The target is a HAD superfamily hydrolase from Paenochrobactrum, possibly one domain of it: MMHKPELVIFDCDGVLIDSEILSSRTLSEALRRANVDLSPMDVHLHFTGKSERDIRRICEDEYGLTDTDAVFSSWHETLYEAFAVDLMPMDGMPDLVRSLQVKKSVASNSRNERLLLSLGRTVLWESLAPHVYGADSVKNPKPAPDLLLHCAAQHKVKPEASIMIDDSPHGISAAVAAGMMPVGFIDLNDPRPNREIILRKAGAAHIAKGAEELREILRILGCRFDEAEHLHG

The starting binder is a nanobody of 119 residues: EVQLVESGGGLVQPGGSLRLSCAASGRTFSISVMGWFRQAPGQEREFVALITSSGSFTDYSDSAKGRFTISRDNAKNTVYLQMNSLKPEDTGVYFCAASAENSTEGLYWGQGTQVTVSS

Folding the sequences together gives this model.
Amino acid sequence: MMHKPELVIFDCDGVLIDSEILSSRTLSEALRRANVDLSPMDVHLHFTGKSERDIRRICEDEYGLTDTDAVFSSWHETLYEAFAVDLMPMDGMPDLVRSLQVKKSVASNSRNERLLLSLGRTVLWESLAPHVYGADSVKNPKPAPDLLLHCAAQHKVKPEASIMIDDSPHGISAAVAAGMMPVGFIDLNDPRPNREIILRKAGAAHIAKGAEELREILRILGCRFDEAEHLHG
Amino acid sequence: EVQLVESGGGLVQPGGSLRLSCAASGRTFSISVMGWFRQAPGQEREFVALITSSGSFTDYSDSAKGRFTISRDNAKNTVYLQMNSLKPEDTGVYFCAASAENSTEGLYWGQGTQVTVSS
């Protein structure tokens, strides 16, 4: 039997929205005000992709942060201000998501609060709501399969008919554990090295460098897209 | 578990005002961000306004800026949308949304309240 995809699940940060630089810069600023001297690049290298719980623990255990709740509350305020002013969708993703003719969902290790304040303000929300799920929606976040299985269950789709798109090895590992098709996504502006090798080692079956390659990979996997040209009176 | 109930919708003339309310019940201590979305006839649901749990940060869509004000009363577990200078394009069903910890639903949504701006 031919396998036709029935669900595409997207990671949010670094796939749908260009948020990781804003996150890294604002966290660096908050940590520096608390005498933890980590540059935006240090933050991006060490913390991007980790849960806030893990980041807080590392800051306490390895960097001696002592007023963690106040520092992170202050960071959230500056982060959310940066989202309102500077957050952009990832290049090409609004058109891709809008034209994609399949059930869609979001599975993010971010909290639901952050998803509403970031993705929720973008044009992408119209195409993805209400199926937007953060780490708060499950007991075990990525790399456990729980979040992805939750997405599939909400759409009543089998994992074998689902595609997961993620720029993190955690999300790729979650897709493998869930029995879904793992597609690694690479933002060409990500300064971190070895992204393709990392994602393939985690089990990515395909790698998409930017939205144009992602569209082609999804088409090869059996997804359909609306034709862009349609004449109206 | 959290339930959201909107109220305050109705029929109003262009240039008029309405105040929407959304009351949260259940385990409201886990609620963080609340907000409003709307769905016009034949359209998908779109962002209108958001407010953080402390109220220290608010965000608005371009169409809402300068006309709508979101506010929150945590003692009543209620979020409000004050809508002024209403236009026919504001017509639609307005949904309350909230994020909550330990939720299998992802985000919580109310049933919606109808706003009709008609000349």
């Amino acid at each position: 039997m031919m396998h036709k995809p029935e669900l595409v699940i997207f990671d949010c940060d670094g796939v749908l929205i260009d948020s990781e630089i804003l996150s890294s810069r604002t966290l660096s600023e908050a940590l520096r005000r608390a005498n933890v001297d980590l540059s935006p690049m240090d933050v991006h290298l060490h913390f991007t992709g980790k849960s806030e719980r893990d980041i807080r623990r590392i800051c306490e255990d390895e960097y001696g942060l002592t007023d963690t709740d106040a520092v992170f509350s202050s960071w959230h305020e500056t982060l959310y201000e940066a989202f309102a002013v500077d957050l952009m969708p990832m290049d090409g993703m609004p058109d891709l998501v809008r034209s994609l003719q399949v059930k869609k969902s979001v599975a993010s290790n971010s909290r639901n609060e952050r998803l509403l304040l970031s993705l929720g303000r973008t044009v992408l929300w119209e195409s993805l709501a209400p199926h937007v799920y953060g780490a708060d929606s499950v007991k075990n976040p990525k790399p456990a399969p729980d979040l992805l299985l939750h997405c599939a269950a909400q759409h009543k789709v089998k994992p074998e008919a689902s595609i997961m798109i993620d720029d993190s090895p955690h999300g790729i590992s979650a897709a493998v554990a869930a029995g879904m098709m793992p597609v690694g996504f690479i933002d060409l502006n990500d300064p971190r090295p070895n992204r393709e090798i990392i994602l393939r080692k985690a089990g990515a079956a395909h790698i998409a460098k930017g939205a144009e390659e992602l569209r082609e990979i999804l088409r090869i996997l059996g997804c359909r897209f609306d034709e862009a040209e349609h004449l109206h009176g | 578990e959290v339930q959201l109930v909107e109220s305050g919708g109705g029929l109003v003339q262009p240039g008029g005002s309405l105040r929407l309310s959304c009351a949260a019940s259940g385990r409201t201590f886990s609620i963080s961000v609340m907000g409003w979305f709307r769905q016009a006839p034949g359209q998908e649901r779109e962002f209108v306004a958001l407010i953080t749990s402390s109220g220290s940060f608010t965000d608005y869509s371009d169409s809402a800026k300068g006309r709508f004000t979101i506010s929150r009363d945590n003692a009543k577990n209620t979020v409000y949308l004050q809508m002024n200078s209403l236009k026919p394009e504001d017509t639609g069903v307005y949904f309350c949304a909230a994020s909550a910890e330990n939720s299998t639903e992802g985000l919580y949504w109310g049933q919606g309240t109808q706003v009709t701006v008609s000349s």

Residues are numbered sequentially along each chain, not by an antibody scheme. The site centres on a helical stretch of the target that carries Asn112, Glu113, Leu116, Leu117 and Arg121, with Tyr80 and Trp125 nearby. The nanobody's CDR1, CDR2 and framework cover this surface, while CDR3 also reaches the target's Arg111, Asp136, Ser137 and His150.

All structures and binding effects here are computed, and none is measured. Each candidate carries one or two binder mutations and is compared with the parent sequence, the best design up to that point.

Does Val33 to His, in CDR1, improve binding to the target?

Result: No, predicted binding is worse. Val33 rests against the target's Glu113, Leu116 and Leu117, whereas the histidine candidate cannot be placed on the target with confidence. A larger, polar ring probably fits poorly beside the two leucines.

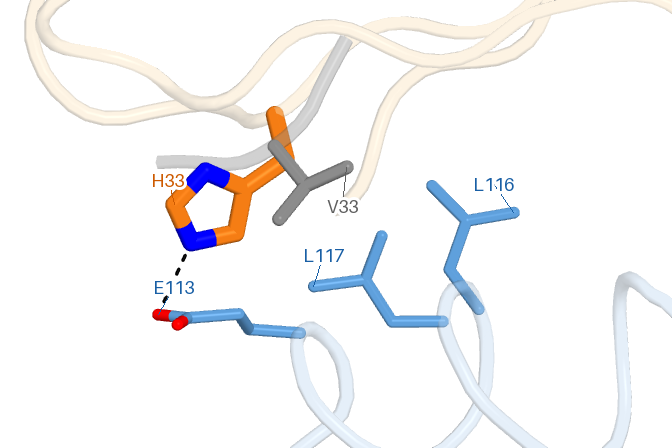
Val33 to His beside target Glu113, Leu116 and Leu117, with the old side chain gray, the new one orange and the target's residues blue. Here and below, any dashes link polar atoms that lie close in one sampled model; some don't hold up in repeat predictions, and the text doesn't count them.

Is binding better after Glu101 to Ser, in CDR3, or not?

Result: Not. It is predicted to be worse. Glu101 forms a salt bridge with the target's Arg111, which a short, neutral serine cannot do. No reliable binding arrangement emerges, suggesting that the charge pair helps hold the loop in place.

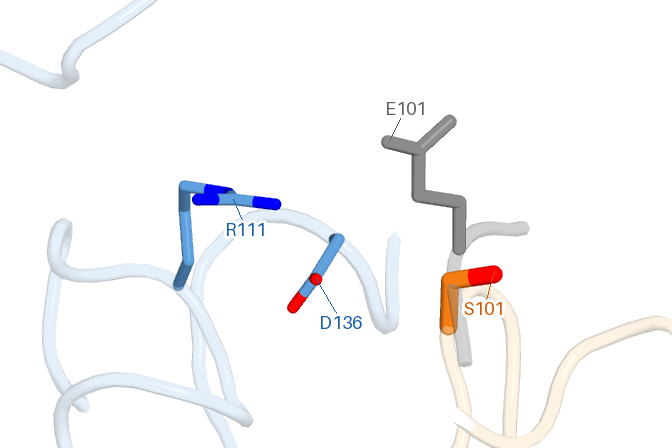
Glu101 to Ser, with target Arg111 and Asp136.

Will the target be bound less tightly after Ser99 to Ala, in CDR3?

Result: No, more tightly, according to the prediction. Ser99 lies against the target's Asn112, and alanine keeps that contact while adding Leu116. Elsewhere, binder Phe37 gains target Gly120, binder Phe57 leaves target Ala84, and the backbone of binder Gly106 loses its hydrogen bond to Asn112. A methyl group plausibly suits the neighbouring leucine better than a hydroxyl does. This candidate becomes the parent sequence.

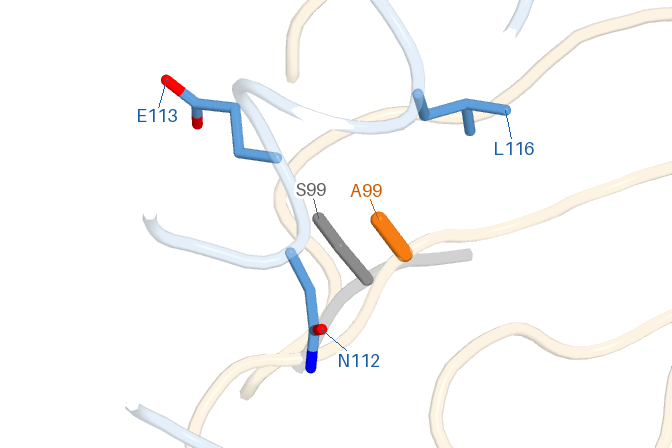
Ser99 to Ala, with target Asn112, Glu113 and Leu116.

Will Thr104 to Ser, in CDR3, let the binder engage the target more strongly?

Result: No, about as strongly in the model. Both residues hydrogen bond to the target's His150 through their backbone, which may be why the threonine's methyl group is dispensable. Binder Glu101 also ends up near the like charges of target Glu113 and Asp136, with no evident net cost. The parent sequence keeps Thr104.

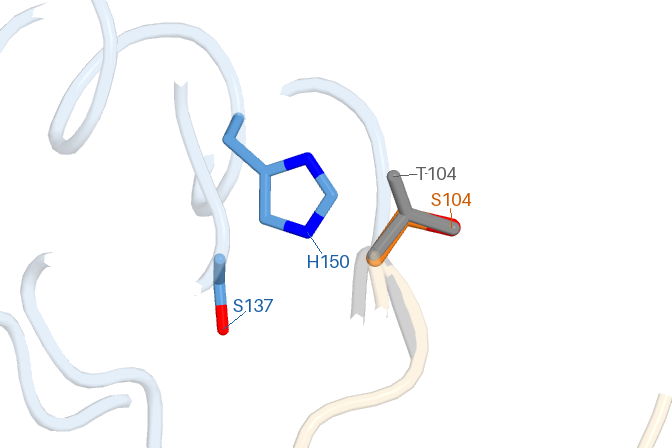
Thr104 to Ser, with target Ser137 and His150.

I need a binder at least as good as the parent sequence. Does Ser103 to Glu, in CDR3, clear that bar?

Result: No, its predicted binding falls short. The backbone of Ser103 hydrogen bonds to the backbone of target Asp136 and to Ser137, but glutamate only grazes these residues. Binder Thr104 also loses its bond to target His150, and binder Glu101 nears the like charge of target Glu113. The longer side chain may keep the loop from lying close, and its charge is a poor match for Asp136.

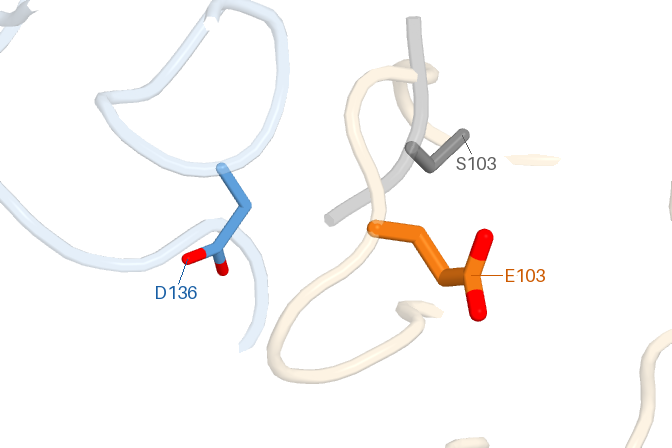
Ser103 to Glu near target Asp136, with the old binder laid onto the new pose.

Do Ala99 to Val and Glu101 to Asp, both in CDR3, improve binding?

Result: No, together they make computed binding worse. Val99 touches target Asn112 and Leu116 just as alanine does, but Asp101 loses the Arg111 salt bridge and finds no lasting partner. Binder Ser103 gives up its bonds to target Asp136 and Ser137, and binder Ser32 no longer rests on target Glu113. Aspartate may be too short to reach the arginine, although the extra bulk of valine could also be responsible.

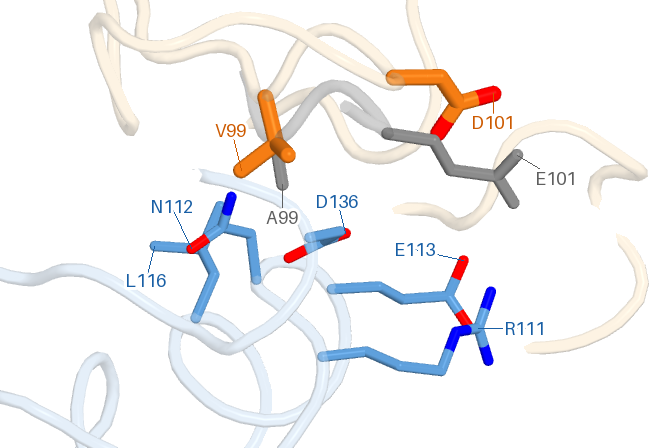
Ala99 to Val and Glu101 to Asp, with target Arg111, Asn112, Glu113, Leu116 and Asp136.

Is binding better after Glu101 to Tyr, or not?

Result: Not. It is predicted to be far worse. An uncharged aromatic ring replaces the partner of target Arg111, and the model cannot settle on a position for the binder. Taken with serine and aspartate, this suggests that the position needs both the charge and the reach of glutamate.

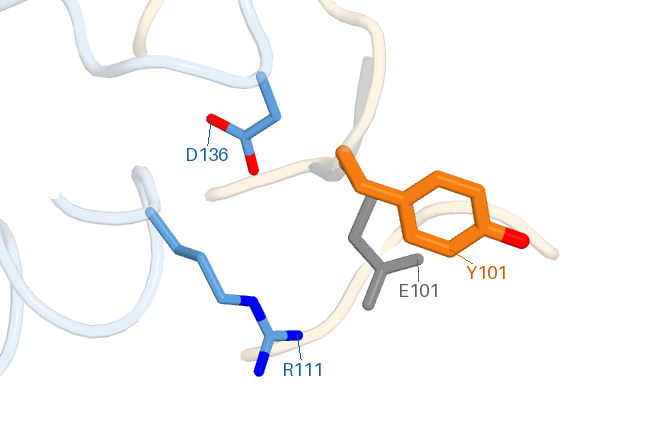
Glu101 to Tyr, with target Arg111 and Asp136.

Will the target be bound less tightly after Ser103 to Leu?

Result: Yes, far less tightly, the model predicts. Serine lets the loop's backbone bond with target Asp136 and Ser137, while leucine leaves no dependable complex to inspect. Since both a charged and a hydrophobic replacement do worse here, size is the likeliest shared problem.

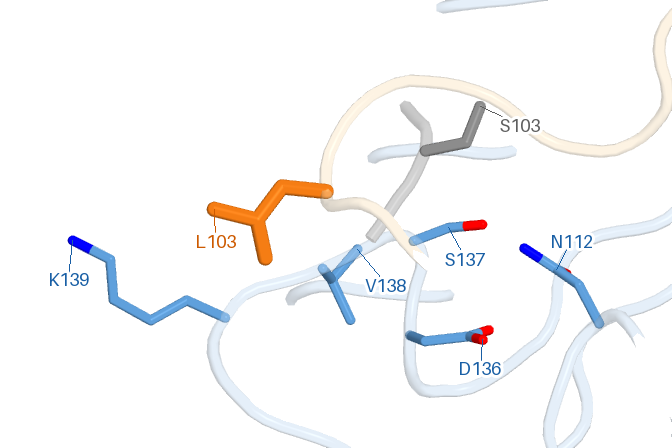
Ser103 to Leu, with the variant laid onto the earlier design's pose near target Asn112, Asp136, Ser137, Val138 and Lys139.

Will Val33 to Ala let the binder engage the target more strongly?

Result: Yes, far more strongly in the prediction. Alanine keeps valine's contacts with target Glu113, Leu116 and Leu117, and its backbone now hydrogen bonds to Glu113. Binder Ser53 bonds to the same glutamate through both backbone and side chain, and framework Arg45 forms a salt bridge with target Glu126.

In exchange, binder Ser32 loses its hydrogen bond to Glu113, and binder Phe57 and Leu107 part from target Leu117 and Leu116, respectively. The smaller side chain seems to let CDR1 and CDR2 settle around Glu113, which would also account for the histidine result. This candidate is the new parent sequence.

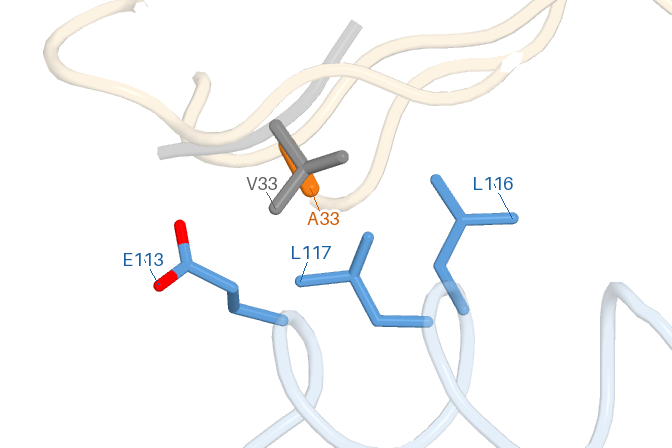
Val33 to Ala, with target Glu113, Leu116 and Leu117.

If I need to at least match the parent sequence, does Thr52 to Ile, in CDR2, qualify?

Result: No, it is predicted to fall far short. Thr52 sits against target Tyr80, and isoleucine adds Leu117. Binder Phe57 also regains Leu117, and binder Ser56 bonds to target Glu77. However, binder Ala33 loses touch with Leu117, and the backbones of both Ala33 and Ser53 lose their bonds to target Glu113. The larger side chain apparently buys hydrophobic contact at the expense of a more valuable polar fit.

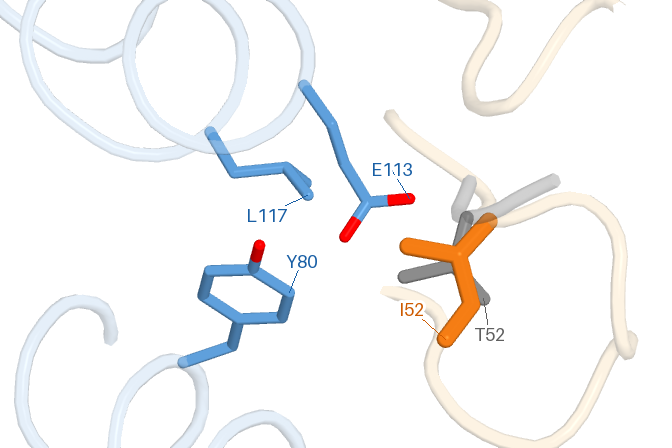
Thr52 to Ile, with target Tyr80, Glu113 and Leu117.

Do Glu105 to Tyr and Gly106 to Asn, both in CDR3, improve binding?

Result: No, modelled binding is far worse. Position 105 only skims the target with either residue. Gly106 is similarly peripheral, whereas Asn106 lies against target Asn112 and Tyr133 and hydrogen bonds to Asn112 and the backbone of Val132. Binder Ser56 also gains a bond to target Glu77.

The losses are elsewhere. Binder Arg45 drops its salt bridge with target Glu126, and binder Glu44 comes close to that like charge. Binder Ala99 leaves target Leu116, and binder Asn102 loses a backbone bond with target Asp136. The new contacts may come at the price of shifting the binder, though neither mutation can be singled out.

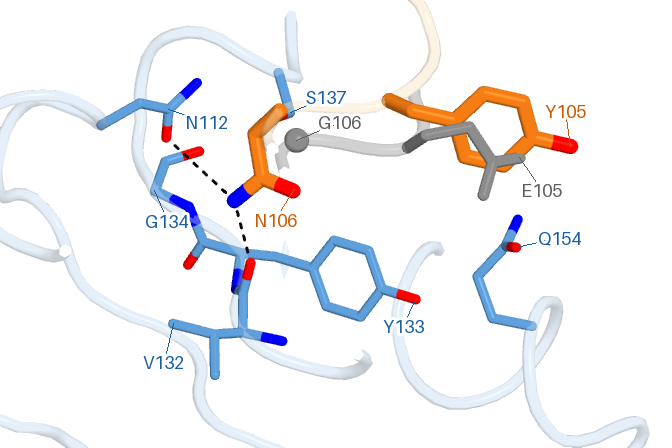
Glu105 to Tyr and Gly106 to Asn, with target Asn112, Val132, Tyr133, Ser137 and Gln154.

Is binding better after Leu50 to Met in CDR2 and Leu107 to Tyr in CDR3, or not?

Result: Not better; it is predicted to be about unchanged. Met50 keeps the target's Leu116 and Leu117 and extends to Gly120 and Arg121. Tyr107 keeps target Trp125 and Val132, adds Asn112 and Leu116, and hydrogen bonds to the Asn112 backbone. Meanwhile, binder Ala33 loses target Leu117 and binder Phe37 loses target Gly120, so gains and losses may cancel. The parent sequence retains both leucines.

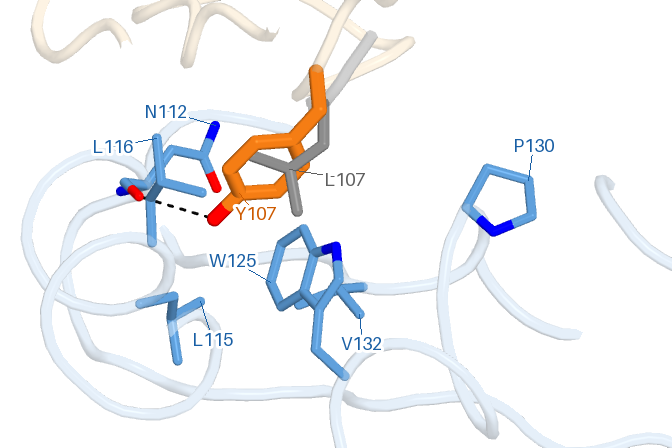
Leu107 to Tyr, with target Asn112, Leu116, Trp125 and Val132.

Will the target be bound less tightly after Ala33 to Tyr in CDR1 and Phe57 to Leu in CDR2?

Result: Yes, far less tightly, by the model's estimate. In the parent sequence, Ala33 nestles against target Glu113, Leu116 and Leu117, and Phe57 covers target Tyr80 and Glu81. The candidate has no trustworthy placement. Crowding at position 33 would agree with the histidine and alanine results, but losing the ring at 57 may contribute too.

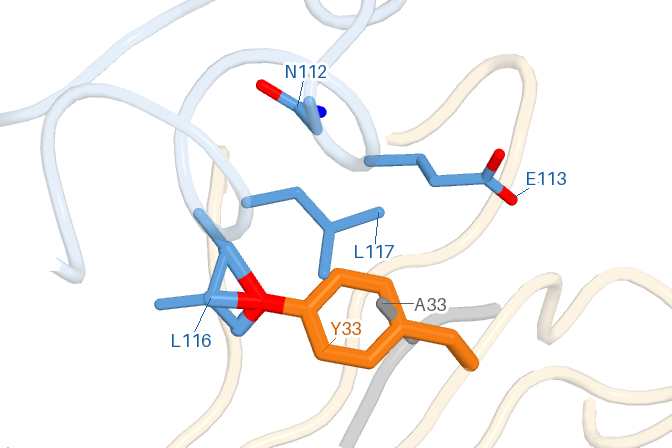
Ala33 to Tyr, with target Asn112, Glu113, Leu116 and Leu117.

Will Ser53 to Gly in CDR2 and Thr104 to Pro in CDR3 let the binder engage the target more strongly?

Result: Yes, more strongly, as computed. Gly53 gives up serine's side-chain bond to target Glu113 but keeps the backbone bond. Pro104 likewise keeps the backbone bond to target His150, while losing threonine's packing against it. The contacts do not explain the gain. Glycine may ease a turn, or proline may stiffen CDR3, but their effects cannot be separated. Both mutations pass into the parent sequence.

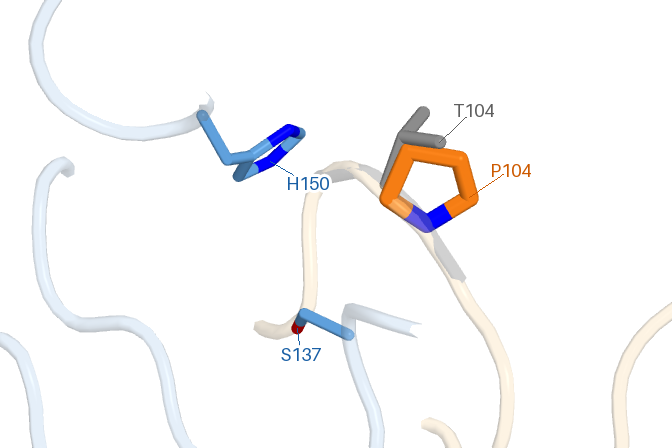
Thr104 to Pro, with target Ser137 and His150.

The best design overall combines Val33 to Ala, Ser53 to Gly, Ser99 to Ala and Thr104 to Pro. It has a confidently modelled interface and is predicted to bind far better than the starting nanobody.

Its sequence is: EVQLVESGGGLVQPGGSLRLSCAASGRTFSISAMGWFRQAPGQEREFVALITGSGSFTDYSDSAKGRFTISRDNAKNTVYLQMNSLKPEDTGVYFCAAAAENSPEGLYWGQGTQVTVSS

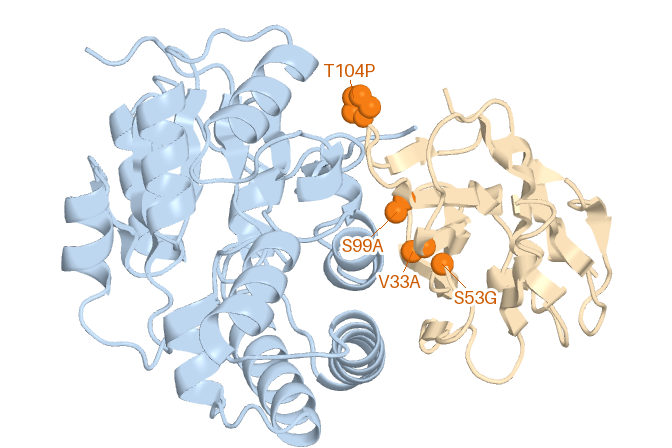
The whole final complex, with the target pale blue, the binder pale orange and the side chains that differ from the start as orange spheres.

For this target, the predictions favor small binder residues against the central helix. Alanine suits positions 33 and 99, beside target Leu116, and the backbones at 33 and 53 should stay within bonding distance of target Glu113. Around them, the best design covers target Leu116, Leu117, Tyr80 and Trp125 with hydrophobic side chains from Phe37, Leu50, Phe57, Leu107 and Trp109. It also pairs binder Asp59 with target Arg121 and binder Arg45 with target Glu126.

In CDR3, the predictions favor glutamate at 101 for target Arg111, and a small serine at 103 so that the loop's backbone can follow target Asp136, Ser137 and His150. Position 104 is more permissive, accepting threonine, serine or, together with Gly53, proline. They disfavor rings at 33, isoleucine at 52, larger side chains at 103, replacing Glu101, and the pairing of Tyr105 with Asn106. Added contacts are not expected to help when they displace the bonds that already seat the binder.